Substitutions in a minibinder against a nucleotide modification associated domain-containing protein

The target was a nucleotide modification associated domain-containing protein with this sequence: MSEGHPEFLRILKEMSDLHKKKSADYGVADDIFLNIRQSSDWGVEPWVGAMVRAGDKVVRLKAAASGSELKNEGVEDSLMDLAAYAMIALALYREGKSKNAAN

The starting binder, and first template, had this sequence: MSEELRQRRALFLRYVRLYLKNKVKRGEITPEQGERIYKKIADTLEANPEIDDLDSMLKMGDKVIAAN

Nothing was measured at the bench; all structures and effects on binding are a model's predictions.

The first candidate changed the binder from L to I at position 11 and F to M at position 12, and it ranked lower. In the template's first helix, L11 lay against target G55 and D56, and F12 against target W42. The model could not place the candidate reliably, so neither the new contacts nor each substitution's share of the loss was known.

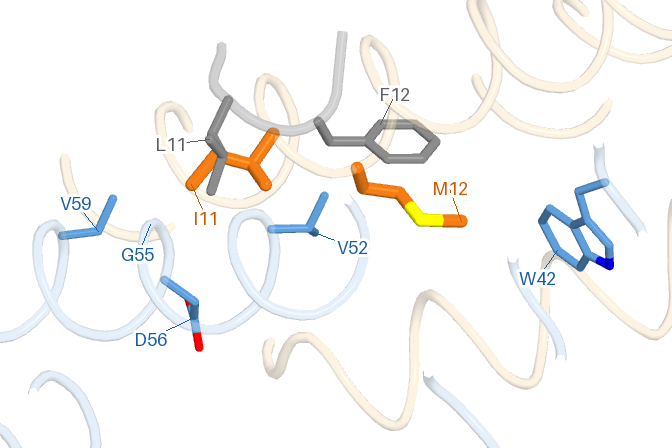
L to I at position 11 and F to M at position 12, with old side chains gray, new ones orange, and target W42, V52, G55, D56 and V59 blue. Dashes in these pictures mark polar contacts in a single prediction; the text follows the consensus of the predictions, so the two can differ.

Substituting L to V at position 54, in the binder's third helix, was computed to be unfavorable. Leucine had reached target V52, R53 and D56. Valine is shorter and less suited to a helix, either of which might explain the result, but the predicted complex was too uncertain to tell.

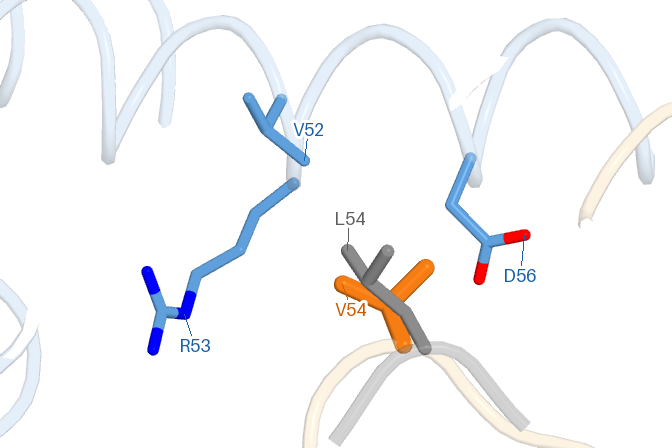
L to V at position 54, beside target V52, R53 and D56.

A candidate with E to L at position 4 and I to L at position 65 was inferior by the score. Binder E4 had rested on target A63, and binder I65 on target W42, at opposite ends of the site. No dependable arrangement emerged to show which end suffered, and the starting design remained the template.

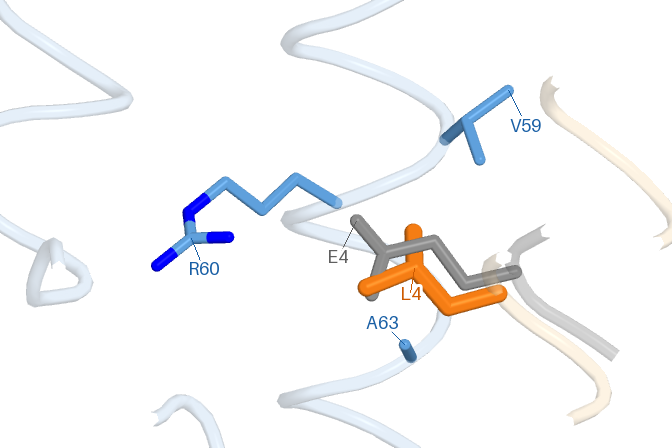
E to L at position 4, near target V59, R60 and A63.

Changing Y to Q at position 19 made the design more likely to bind, by the model. From the first helix, tyrosine had contacted target W42 and G43, whereas glutamine contacted W42 and V44. Binder L11 gained target V52 and binder K23 gained target W42, although binder Y15 and L58 lost that tryptophan. A slimmer side chain may have fitted more easily where the target's helix gives way to a loop. This candidate became the template.

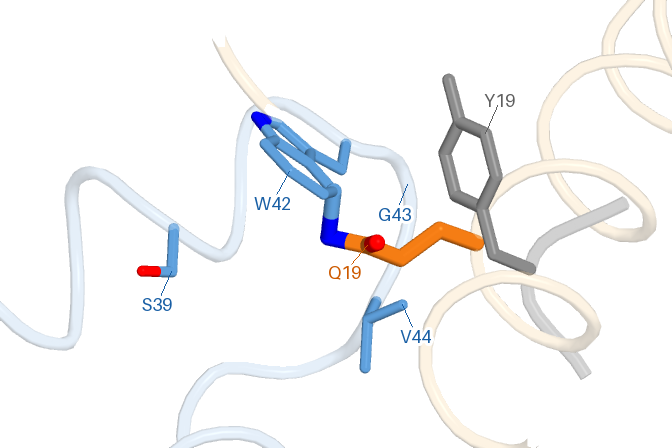
Y to Q at position 19, with target S39, W42, G43 and V44.

Next, Y to F at position 15 was combined with Q to A at position 19, and the pair ranked higher. Binder Y15 had met target V44, G49 and V52; F15 met W42, V44 and V52, a nonpolar patch that plausibly suits a ring without a hydroxyl. Binder A19 kept target W42 and gave up V44.

Binder F12, V16 and L58 also gained contact with target W42, suggesting that alanine let its neighbors close around the ring. A salt bridge from binder E4 to target R60 was lost, as was the contact of binder L11 with target V52. Both substitutions were carried forward, though neither could be credited alone.

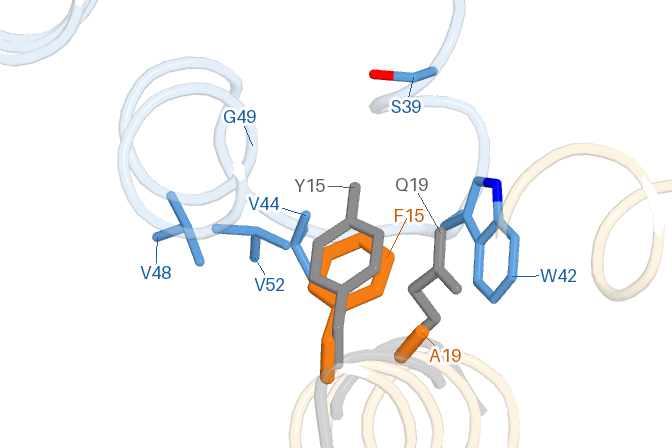
Y to F at position 15 and Q to A at position 19, among target residues including W42, V44, G49 and V52.

On this template, L to I at position 11 alone was expected to hurt. Leucine had covered target G55 and D56, but isoleucine reached only G55. Elsewhere, binder E4 gained target V59 and binder K23 lost target W42. Since the two side chains are isomers, shape probably mattered: leucine branches farther from the backbone and may spread better over the surface left open by a glycine.

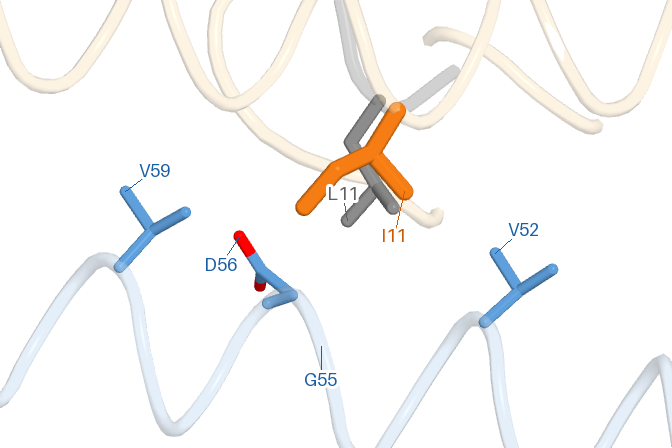
L to I at position 11, facing target V52, G55, D56 and V59.

The candidate carrying R to A at position 8 and L to F at position 58 ranked far lower. Binder R8, in the first helix, had formed a salt bridge with target D56 despite the nearby positive charge of target R60. Binder L58 had leaned on target W42. The candidate's placement was uncertain, but alanine cannot form that bridge, and the larger ring at position 58 may have added to the cost.

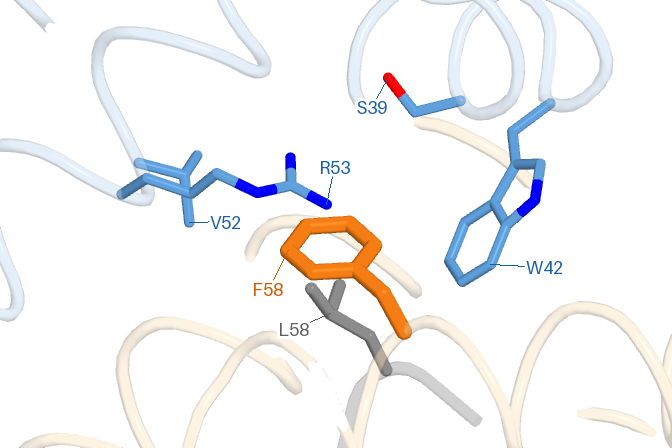
L to F at position 58, with target S39, W42, V52 and R53.

Together, Q to D at position 7 and D to L at position 62 were computed to be favorable. Binder Q7 had touched target V59 and hydrogen bonded to target K62. D7 kept the valine contact and formed a salt bridge with the lysine, which also paired with binder E3. In the third helix, binder D62 had only grazed target W42, whereas L62 settled against both D41 and W42.

Binder R26 gained packing against target G43, while binder L18 lost target V44 and binder N22 lost a hydrogen bond to the G43 backbone. The benefit could have come from the new charge pairing, from replacing an acid with a nonpolar group beside target D41 and W42, or from both. The two substitutions entered the template.

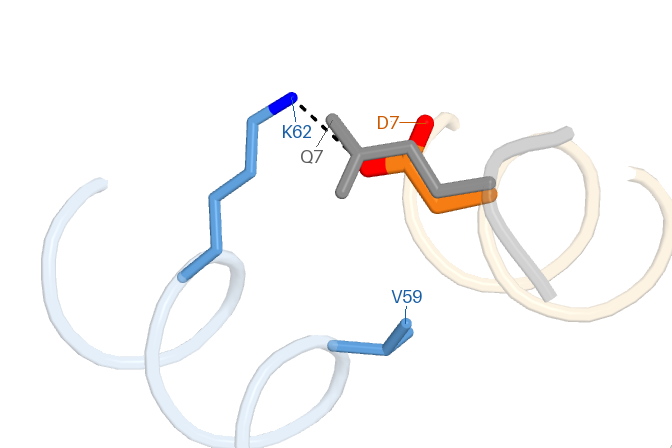
Q to D at position 7, beside target V59 and K62.

With R to F at position 8 and K to F at position 23, the design was far less likely to bind, by the model. Binder F8 still lay against target D56 and V59, but the salt bridge to D56 was gone, as was that between binder E3 and target K62. Binder K23 had been marginal to the interface; F23 engaged target W42 and G43, and binder L18 regained target V44. The added packing apparently could not make up for the lost charge pairs.

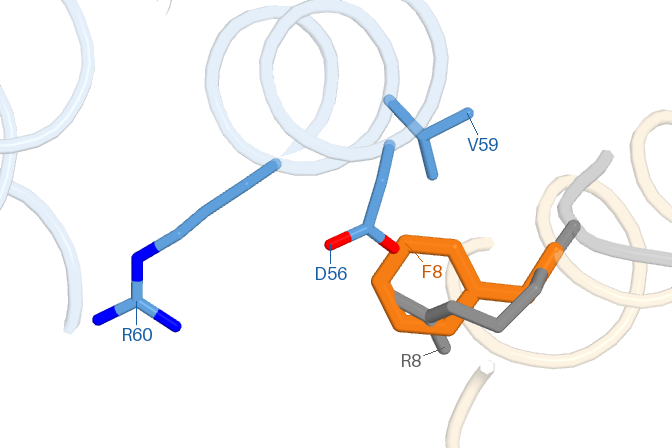
R to F at position 8, near target D56, V59 and R60.

Substituting R to Y at position 26 and I to M at position 65 left the ranking about level. Binder R26 had touched target G43 and hydrogen bonded to its backbone, whereas Y26 found no lasting partner. Methionine contacted target W42 as isoleucine had. Binder N22 picked up a hydrogen bond to the G43 backbone, which may have compensated. The template was unchanged.

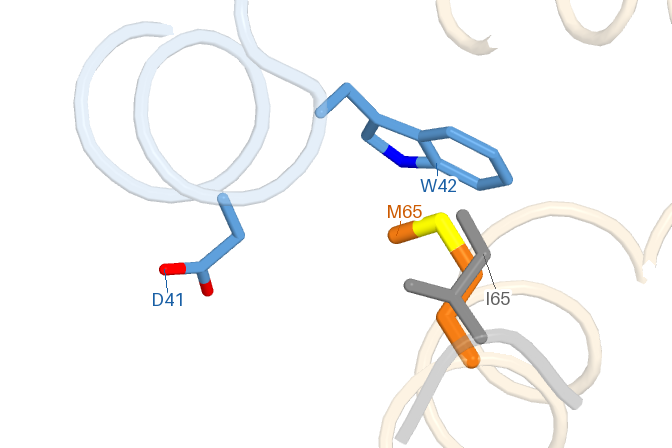
I to M at position 65, beside target D41 and W42.

A candidate pairing R to D at position 8 with L to Y at position 54 was greatly inferior by the score. Both original residues had contacted target D56, the arginine through a salt bridge. An aspartate there would be expected to repel D56, but without a trustworthy structure this remained an inference, and the tyrosine's part was unknown.

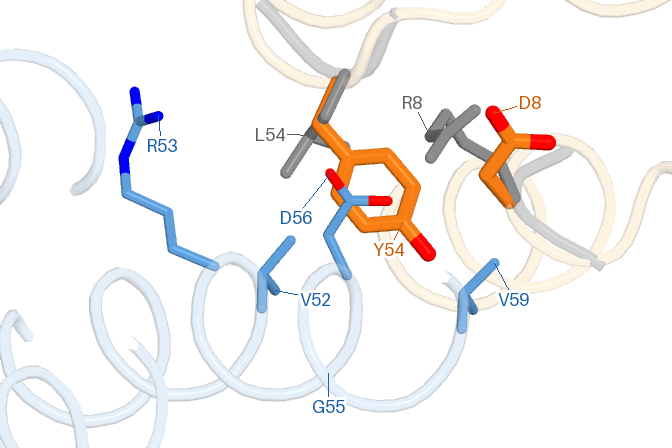
R to D at position 8 and L to Y at position 54, laid onto the template's pose, with target V52, R53, G55, D56 and V59.

The combination of K to V at position 23 and G to I at position 61 ranked lower. Binder V23, like the lysine, only skirted the target. In the third helix, I61 pressed on target W42, which glycine had scarcely reached, but binder F12 and V16 lost that ring. The hydrogen bond to the target G43 backbone passed from binder R26 to N22. New bulk on one side of the tryptophan may have displaced its other partners.

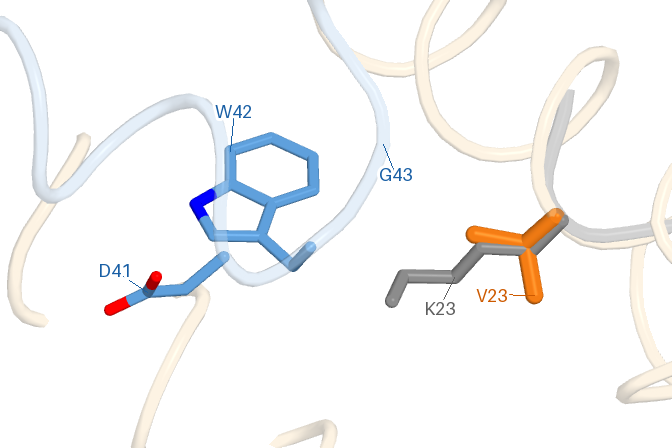
K to V at position 23, near target D41, W42 and G43.

Changing L to F at position 54 was computed to be roughly neutral. Phenylalanine retained target V52 and D56 but lost R53, and binder N22 gained a hydrogen bond to the target G43 backbone. Set beside the earlier valine result, this suggested that the position needed a nonpolar side chain of sufficient reach, with some freedom in shape. The template kept leucine.

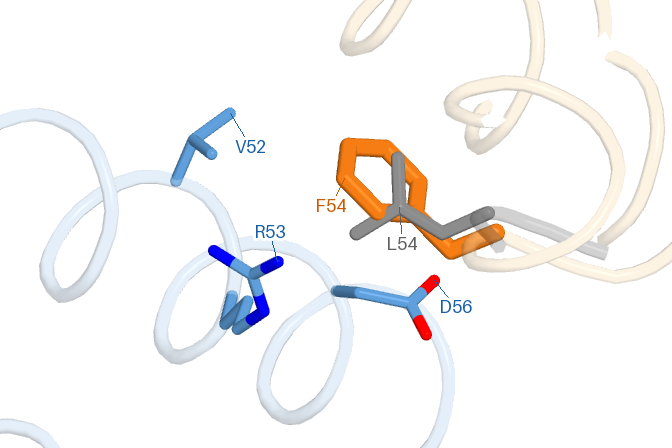
L to F at position 54, facing target V52, R53 and D56.

The single substitution R to W at position 8 was expected to hurt badly. Tryptophan kept contact with target V59 but offered target D56 a neutral hydrogen bond in place of a salt bridge. Binder L11 also lost target D56, and binder L54 lost target R53. Here the large penalty belonged to position 8 alone, probably through the missing charge and perhaps also through the rigid ring disturbing its neighbors.

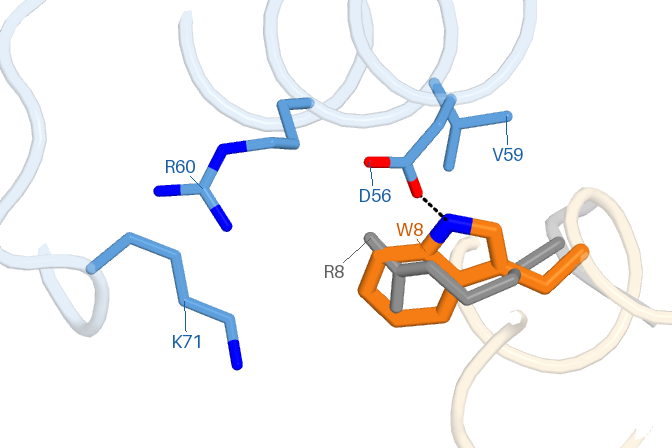
R to W at position 8, with target D56, V59, R60 and K71.

Introducing F to M at position 15 along with L to V at position 54 made binding less likely, by the model. Methionine held target W42 and V52 but lost V44; valine held target D56 but lost V52 and R53. Binder L18 picked up target V44, and at target G43, binder N22 gained a backbone hydrogen bond while binder R26 lost its packing. Thinner coverage of the nonpolar surface was a plausible cause, though methionine's own effect was not isolated.

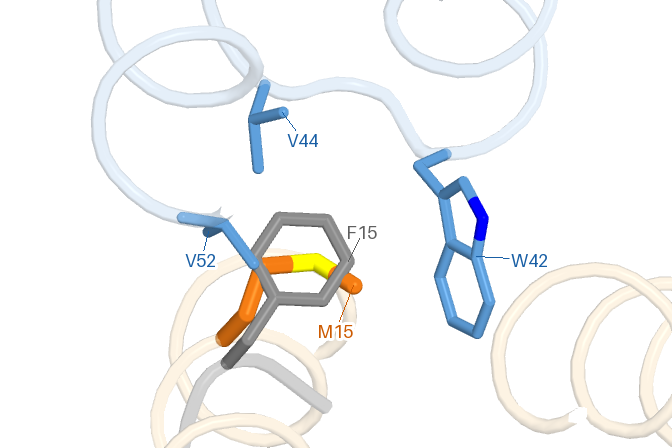
F to M at position 15, among target W42, V44 and V52.

A candidate with N to L at position 22 ranked about the same as the template and was not carried forward. Both side chains, projecting from the first helix, merely brushed target G43 and V44. Polarity seemed to matter little at this edge of the interface.

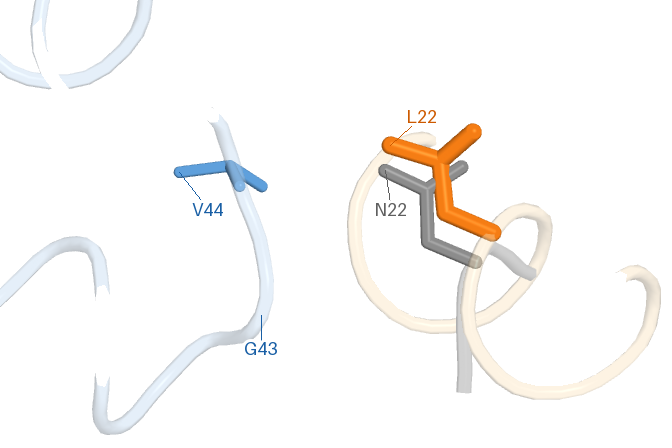
N to L at position 22, near target G43 and V44.

Substituting A to L at position 19 was computed to be strongly unfavorable. Leucine added target V44 to alanine's contact with W42, and binder N22 gained a hydrogen bond to the target G43 backbone. However, binder F12 and V16 lost target W42, and binder L62 lost target D41. The larger side chain probably acted as a wedge, consistent with the earlier gains as this position shrank from tyrosine through glutamine to alanine.

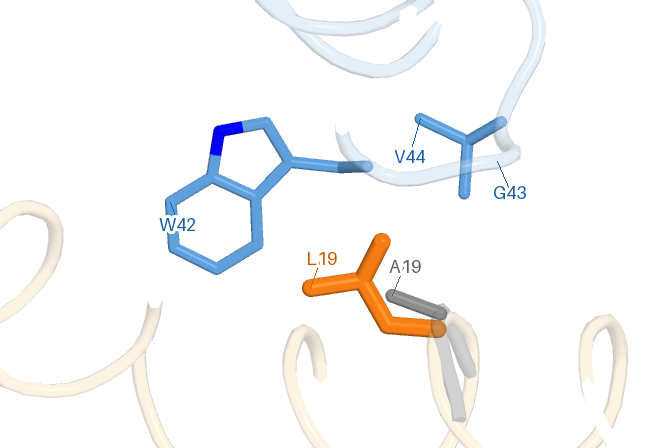
A to L at position 19, beside target W42, G43 and V44.

With R to Y at position 8 and G to L at position 61, the candidate ranked far lower. It removed the arginine that paired with target D56 and added bulk where glycine had hardly met target W42. Both changes resembled earlier unfavorable ones, but the model settled on no reliable complex from which to read new contacts.

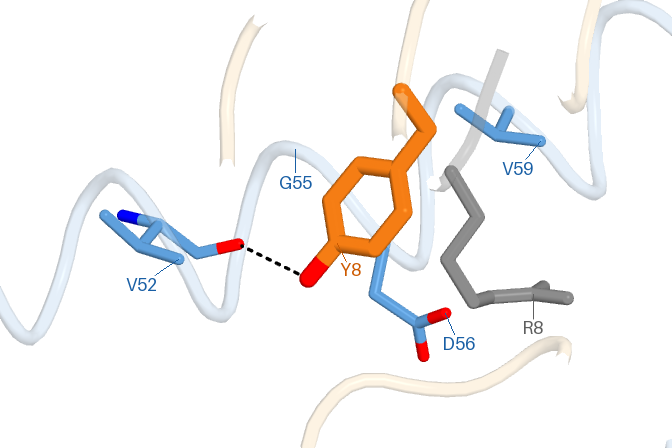
R to Y at position 8, with target V52, G55, D56 and V59.

The best design overall carried Q to D at position 7, Y to F at position 15, Y to A at position 19 and D to L at position 62. It ranked far higher than the start, and its interface was predicted with confidence.

Its sequence was: MSEELRDRRALFLRFVRLALKNKVKRGEITPEQGERIYKKIADTLEANPEIDDLDSMLKMGLKVIAAN

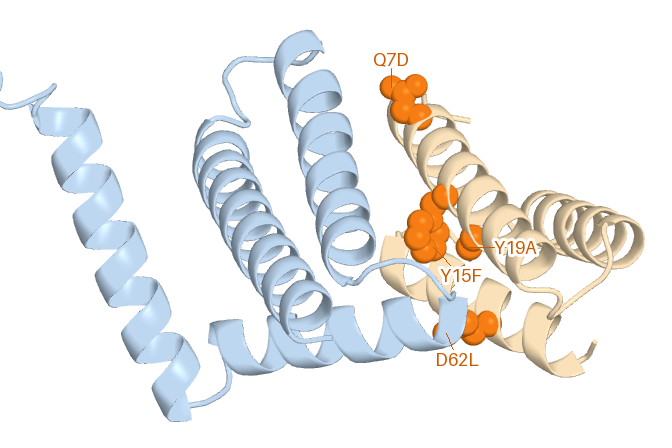
The whole final complex, with the target pale blue, the binder pale orange and side chains that differ from the start as orange spheres.

The predictions favored a binder that surrounded target W42 with nonpolar side chains: F12, F15, V16 and A19 from the first helix, and L58, L62 and I65 from the third. The best arrangement had a small residue at position 19 and a phenylalanine at position 15 that extended to target V44 and V52. Near target G55 and D56, binder position 11 favored leucine over isoleucine, and position 54 accepted leucine or phenylalanine but fared worse with valine.

They also favored complementary charges, above all binder R8 opposite target D56, since every candidate lacking that arginine ranked far lower. Binder E3 and D7 paired with target K62, and binder D55 with target R53, although their separate contributions were not tested. Binder positions 22 and 26, beside the target loop, appeared tolerant. The changes to avoid, by the model, were removing R8, placing β-branched residues at positions 11 or 54, and adding bulk at position 19, or possibly 61, at the expense of existing contacts with target W42.